# Side-chain replacements in an antibody Fv modeled against subtilisin BPN'

Target sequence, from subtilisin BPN' (Bacillus subtilis group): MGGKSNGEKKYIVGFKQGFKSCAKKEDVISEKGGKLQKCFKYVDAASATLNEKAVEELKKDPSVAYVEEDKLYRALSATS

Starting Fv, with VH and VL each numbered sequentially: VH: DVQLQESGPGLVKPSQSLSLTCSVTGYSIKKYILYNWIRQFPGNKLEWMGYIDHDGDTDYNPSLKNRVSITRDTSKNQFFLKLNSVTAEDTARYYCTRERRRLEYWGQGTLVTVSA VL: DIVMTQSQKFMSTSVGDRVSITCKASQNVSNFLAWYQQKPGQSPKLLIYSATNRATGVPDRFTGSGSGTDFTLTINNMKSEDLADYFCQQSFLGPYTFGAGTKLELK

Predicted structure:
Amino acid sequence: MGGKSNGEKKYIVGFKQGFKSCAKKEDVISEKGGKLQKCFKYVDAASATLNEKAVEELKKDPSVAYVEEDKLYRALSATS
Amino acid sequence: DVQLQESGPGLVKPSQSLSLTCSVTGYSIKKYILYNWIRQFPGNKLEWMGYIDHDGDTDYNPSLKNRVSITRDTSKNQFFLKLNSVTAEDTARYYCTRERRRLEYWGQGTLVTVSA
Amino acid sequence: DIVMTQSQKFMSTSVGDRVSITCKASQNVSNFLAWYQQKPGQSPKLLIYSATNRATGVPDRFTGSGSGTDFTLTINNMKSEDLADYFCQQSFLGPYTFGAGTKLELK
């Protein structure tokens, strides 16, 4: 039932031009079930913790330009 | 219970600047809040003028570019509208609003008339 | 700018009727769509946010529907206190924009 090993990972969510406010980015991410970590200051993007369903739903949202896994976060969170 | 109240001069001469204050009282979550200025012309047309967010970042209606600025004083729970070089076309009722995912809290609005 | 079109400027209605007010966005605004009620001498009052969610204290006879570009505000069992102007508004991208409004009037 809950046997999946890959629940939540860190992603970069890029937004379309003109989607400037961190509050608006947080709104979109939270509505799709994600958790905002940080808004970037000079680009319309944010880091977020997302499960696979949230990634799929964000990719469909018209405000979202891209969703990419943050490989640095994944590398740092992997334990030996 | 959040309340907003606009204040400022109700009469402004053409070519001068319009300056308004929005005073916010009651509980206010500071993170992810936007404060908007919206005006309503005679004939009921509504126009968004811009916002200032919780980080102090602003966005303005391009139709008002170079004339509008929105600032804040977080220690007084106030934010401000300045509109430069006004004409009779800027006569409107000016509202401040607080936005968290929705513009639920509006002030009563203040009428500003631009007349010689 | 995203243009919000309310094609009905006036609607004649009667107490007890079901009334539907439409709003069309010139591009996809997702669910960043709000409806406001305004009575003479008052500030706009939020009725619906995120296209379908009723604001606090709004009676359940008010429902919002739609997503993307086509949105509807429905008033079931119209009451005399519902006679007002109704505006849609998008908050997807700046500048936020409003429809021109729909005035409900008694038949």

All structures and binding outcomes described here were computed, and none was measured.

## 1. VH D59->Y

VH D59, in CDR-H2, only grazed target K20. After its replacement with tyrosine, the binder was predicted to hold the target more loosely than the starting design did. The new ring found no stable partner, so a carboxylate near a lysine had apparently been given up for nothing. The starting design remained the template.

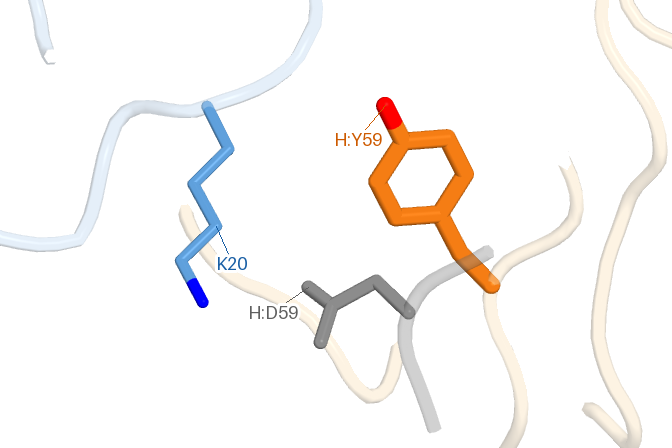
VH D59->Y near target K20, with the old side chain in gray, the new one in orange and target residues in blue. Only one of the repeated predictions is pictured each time, with dashes for its possible hydrogen bonds; the text follows the consensus of the predictions, so the two can differ.

## 2. VH L34->E + VL G94->V

VH L34 rested against target A23, while VL G94 had no persistent contact. The modeled complex suggested that the pair tightened binding, and it became the template.

VH E34 hydrogen-bonded to target S21 and formed a salt bridge with K24, while VL V94 brushed target G18. VH R102 gained a bridge to target D27, and VH R100 lost one to E26. An acid plausibly suited the serine and lysine better than leucine had, but the two replacements were not separated.

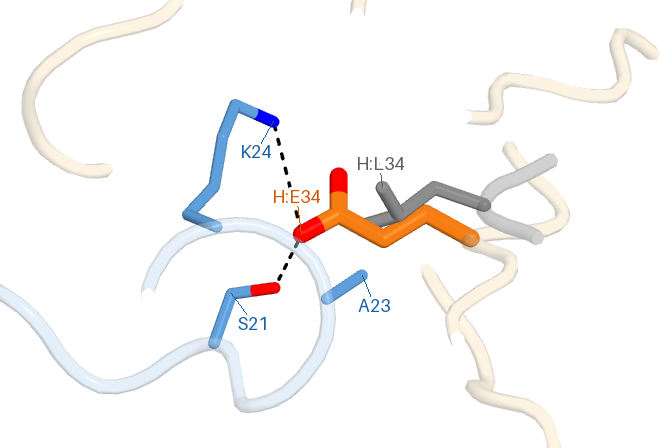
VH L34->E with target S21, A23 and K24.

## 3. VH D53->W + VL S30->G

VH D53 lightly touched target C22, and VL S30 lay against target P62. Compared with the template, the variant was judged a worse binder in the model and was dropped.

VH W53 packed against target C22 and A23, whereas VL G30 kept little hold on P62. Lost packing or a more flexible CDR-L1 may have outweighed the added surface, although the tryptophan itself could have been unfavorable.

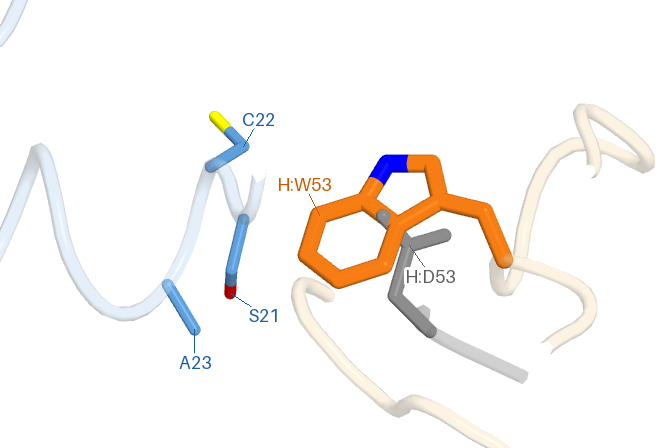
VH D53->W with target S21, C22 and A23.

## 4. VL V94->H

VL V94, in CDR-L3, made marginal contact with target G18. When histidine was introduced, predicted binding was essentially unchanged, and valine was kept.

VL H94 formed a backbone-to-backbone hydrogen bond with target G18 and leaned on K20. However, the salt bridges from VH E34 to target K24 and from VH R102 to target D27 disappeared, so gains and losses may have canceled.

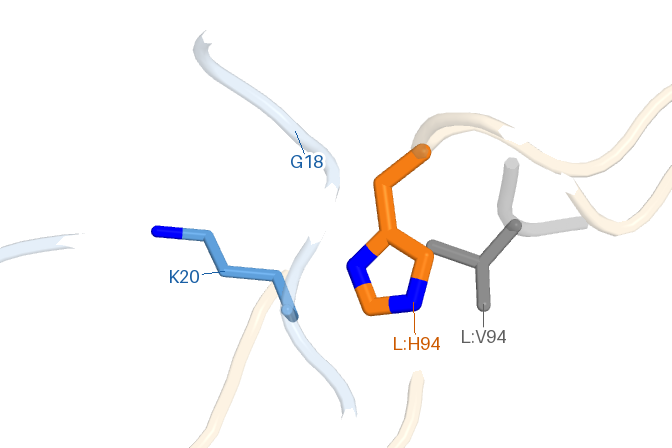
VL V94->H with target G18 and K20.

## 5. VH D59->Y + VL S91->D

VH D59 and VL S91 sat at the fringes of target K20 and K24, respectively. According to the prediction, the double replacement made the binder better at holding the target, and both changes entered the template.

VL D91 engaged target K24 through a salt bridge and a backbone hydrogen bond, while VH E34 lost its bridge to that lysine. VH Y59 now packed on target K20, and VL V94 settled against G18 and K20. Since the tyrosine alone had been unfavorable in variant 1, the new charge pair was the likelier cause, though that earlier template differed.

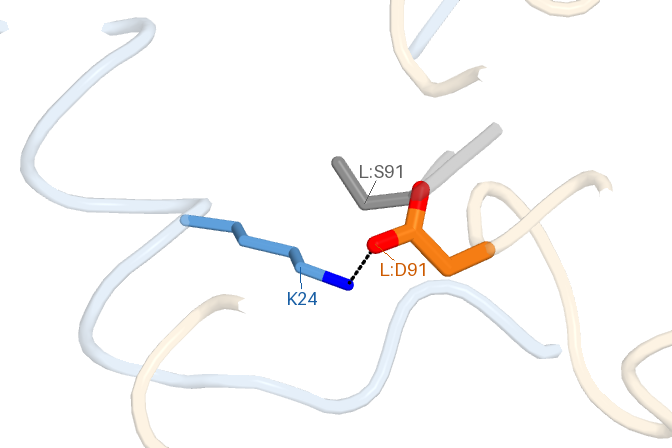
VL S91->D with target K24.

## 6. VL S30->R

VL S30, in CDR-L1, contacted only target P62. Following its replacement with arginine, the target was expected to be bound better than by the template, and the change was carried forward.

VL R30 formed salt bridges with target E31 and D61 and packed against D61 and P62. The long cationic side chain spanned acids on a helix and a loop that serine had not reached, which probably outweighed repulsion from nearby target K32.

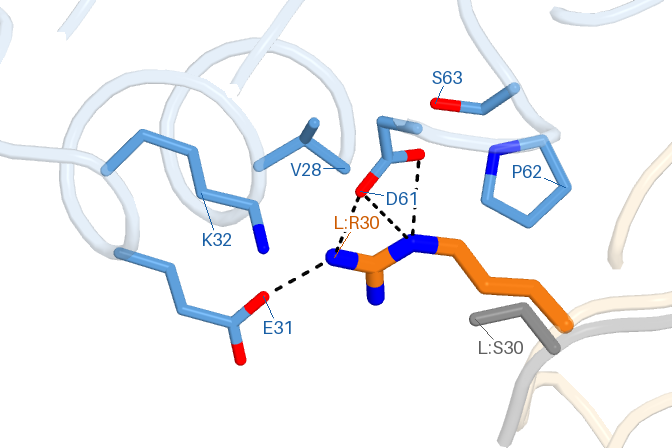
VL S30->R with target V28, E31, K32, D61, P62 and S63.

## 7. VH Y32->R

VH Y32, in CDR-H1, packed on target A23 and hydrogen-bonded to E26. After the change to arginine, the modeled binder held on about as tightly as the template, which was retained.

VH R32 lay against target C22 and A23 and formed a salt bridge with E26. Both residues offered a nonpolar body and a polar tip, which may explain their equivalence.

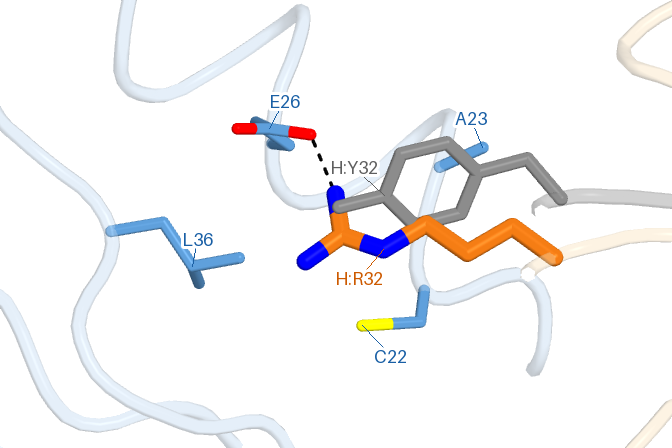
VH Y32->R with target C22, A23, E26 and L36.

## 8. VL R30->S + VL V94->G

VL R30 bridged target E31 and D61, while VL V94 packed on target G18 and K20 and shared a backbone hydrogen bond with G18. The modeled complex suggested that restoring both starting residues greatly loosened binding, and the variant was discarded.

VL S30 kept only target P62, and VL G94 scarcely reached G18. Variant 6 had isolated the benefit of the arginine, so its removal probably explained part of the decline. Glycine may have added to it by leaving CDR-L3 less ordered.

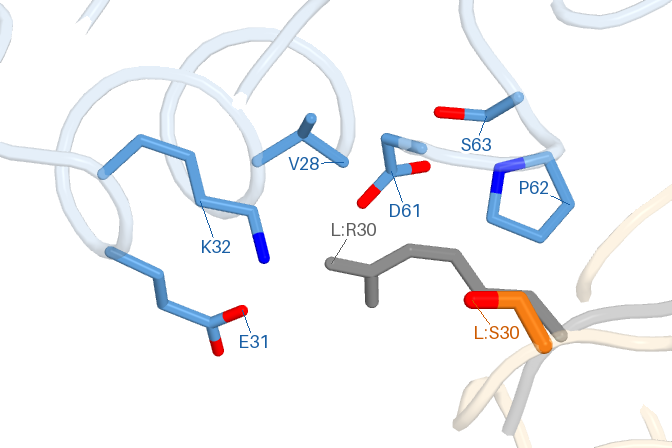
VL R30->S with target V28, E31, K32, D61, P62 and S63.

## 9. VH Y32->M + VL F92->Y

VH Y32 contacted target A23 and E26, and VL F92 nestled against target K16, F19 and S63. The variant's computed binding was judged worse than the template's, and neither replacement was kept.

VH M32 packed on target C22, A23 and E26 but lacked the hydrogen bond to E26. VL Y92 retained target F19 and S63 and lost K16. Either the missing polar tip or the extra hydroxyl could have been responsible.

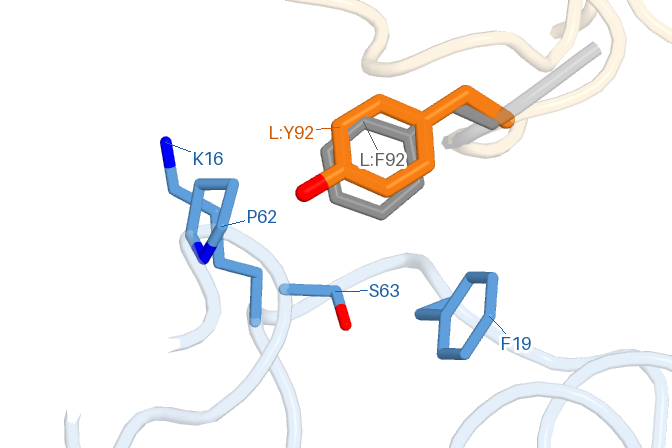
VL F92->Y with target K16, F19, P62 and S63.

## 10. VH D57->H + VL R30->Q + VL D91->E

All three original residues formed salt bridges: VH D57 with target K41, VL R30 with target E31 and D61, and VL D91 with target K24. When the replacements were introduced, predicted binding was greatly weakened, and the template stood.

VL E91 preserved the interactions with target K24, but VH H57 merely packed on K41 and VL Q30 on P62. VL F32 also lost target V28. The loss of charge pairing at two sites was the likely cause, although the individual costs were unresolved.

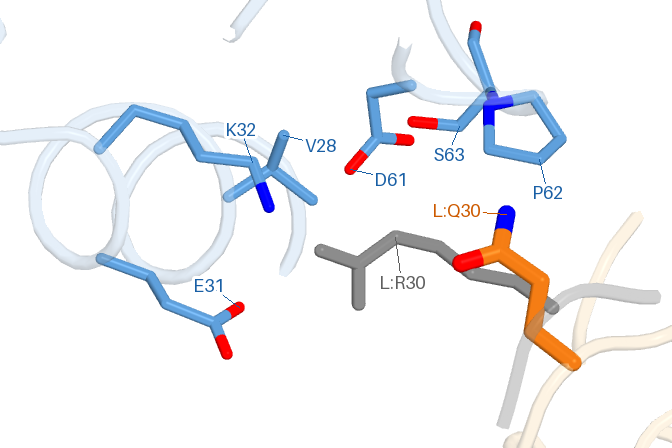
VL R30->Q with target V28, E31, K32, D61, P62 and S63.

## 11. VL V94->I + VL Y96->V

VL V94 lay along target G18 and K20, and VL Y96 hydrogen-bonded to target K24. According to the prediction, the pair made the binder far worse at holding the target, so it was set aside.

VL I94 reproduced the valine's contacts, whereas VL V96 made no steady contact. Suspicion therefore fell on the loss of the tyrosine, whose ring may also have supported the neighboring loops, but that change was not tested alone.

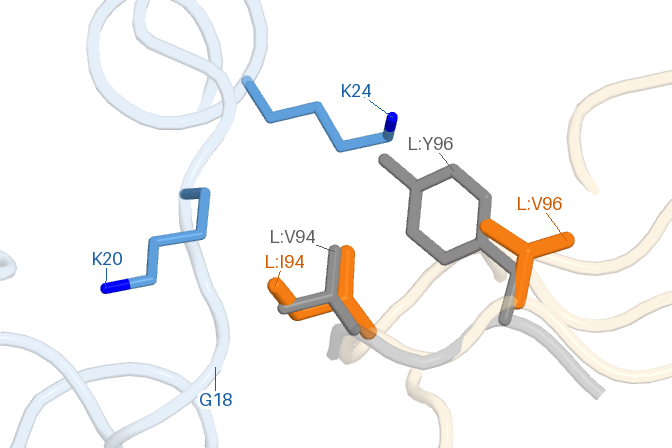
VL V94->I + VL Y96->V with target G18, K20 and K24.

## 12. VL L93->S

VL L93, in CDR-L3, packed against target G18 and F19. Following its replacement with serine, the target was expected to be bound far more weakly, and leucine was retained.

VL S93 still touched target G18 but no longer reached F19. A small polar side chain presumably could not replace the hydrophobic contact between leucine and the aromatic ring.

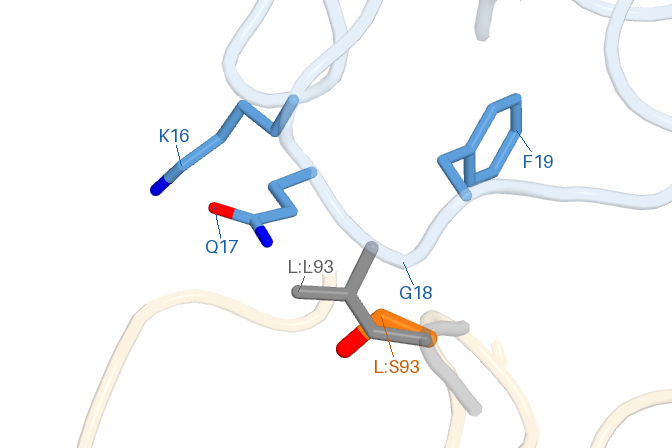
VL L93->S with target K16, Q17, G18 and F19.

## 13. VH Y51->F + VH R101->G + VL N53->S

VH Y51 skimmed target K20 and S21, and VH R101 packed on target A23 and D27 and formed salt bridges with E26 and D27. VL N53 had no lasting contact. After the three replacements, the binder was predicted to hold on more tightly, and this variant became the template.

VH F51 packed on target K20, VH G101 made a backbone hydrogen bond with target K24, and VL S53 stayed out of contact. VH E34 regained target S21, while VH E99 lost its bridge to K24. In the new model, VH R100 paired with target E26 and D27. Glycine may have let CDR-H3 fit closer while its neighbor served those acids, but no single replacement could be credited.

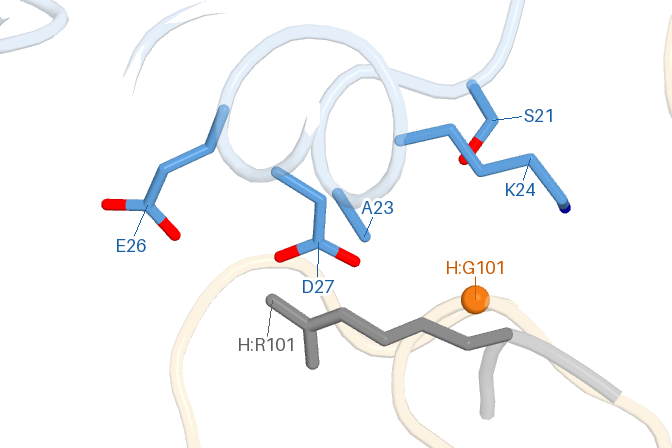
VH R101->G with target S21, A23, K24, E26 and D27.

## 14. VL L93->Q

In this template, VL L93 packed against target K16, G18 and F19. The modeled complex suggested that glutamine loosened binding sharply, and it was not adopted.

VL Q93 hydrogen-bonded to the backbone of target Q17 and kept G18, but lost K16 and F19. Polar contacts gained elsewhere, including two with target K24, did not compensate. Together with variant 12, this pointed to a need for nonpolar packing against F19.

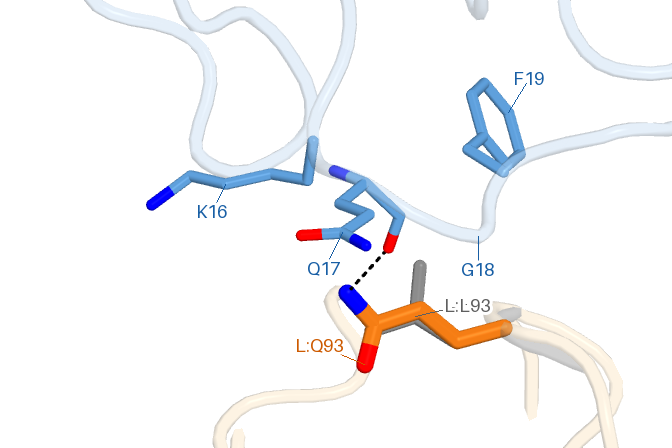
VL L93->Q with target K16, Q17, G18 and F19.

## 15. VH E34->Y

VH E34, in CDR-H1, packed against and hydrogen-bonded to target S21. The tyrosine variant's predicted binding was judged far worse than the template's, and glutamate was kept.

VH Y34 still touched target S21 but hydrogen-bonded to the backbone of C22 instead. VH H54 lost its packing on target C22, as did VH D57 on K41 and VH Y32 on L36. The bulky ring may have displaced these loops, and it also removed a negative charge near target K24.

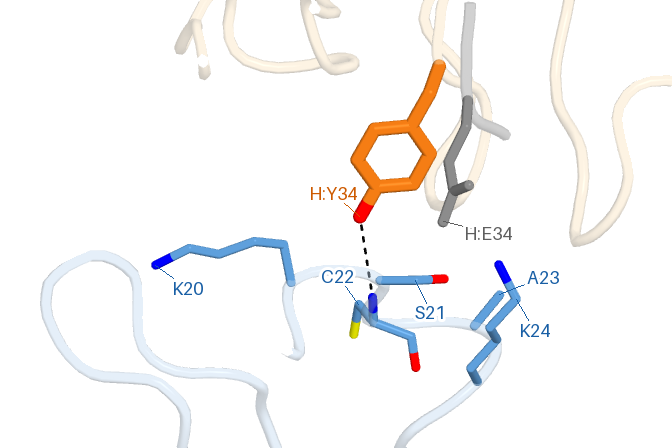
VH E34->Y with target K20, S21, C22, A23 and K24.

## Final design and target preferences

Variant 13 was the best overall, with a confidently modeled interface and far better predicted binding than the starting design. It carried VH L34->E + Y51->F + D59->Y + R101->G and VL S30->R + N53->S + S91->D + G94->V.

Final sequence: VH: DVQLQESGPGLVKPSQSLSLTCSVTGYSIKKYIEYNWIRQFPGNKLEWMGFIDHDGDTYYNPSLKNRVSITRDTSKNQFFLKLNSVTAEDTARYYCTRERGRLEYWGQGTLVTVSA VL: DIVMTQSQKFMSTSVGDRVSITCKASQNVRNFLAWYQQKPGQSPKLLIYSATSRATGVPDRFTGSGSGTDFTLTINNMKSEDLADYFCQQDFLVPYTFGAGTKLELK

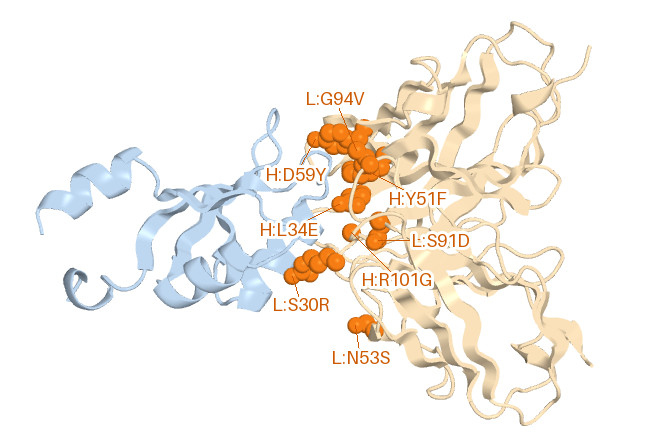
The whole final complex, with the target in pale blue, the binder in pale orange and side chains that differ from the start as orange spheres.

The predictions favored a binder that combined nonpolar packing on the target's K16–S21 loop with matched charges along the adjoining helix. The clearest evidence from single replacements supported leucine at VL 93 against target F19, arginine at VL 30 between target E31 and D61, and glutamate rather than tyrosine at VH 34 beside target S21.

Less directly, they favored acids at VL 91 and VH 57 for target K24 and K41, and arginine at VH 100 for target E26 and D27, with glycine accepted at VH 101. VL F32 and F92 flanked target F19, while VH F51, VH Y59 and VL V94 packed on target K20. VH 32 accepted tyrosine or arginine, both able to bond to target E26, and VL 94 tolerated histidine.

The models argued against polar residues at VL 93, an aromatic ring at VH 34, uncharged residues at VL 30 and, more tentatively, a small side chain in place of VL Y96. A new hydrogen bond did not improve predicted binding when it came at the expense of established packing.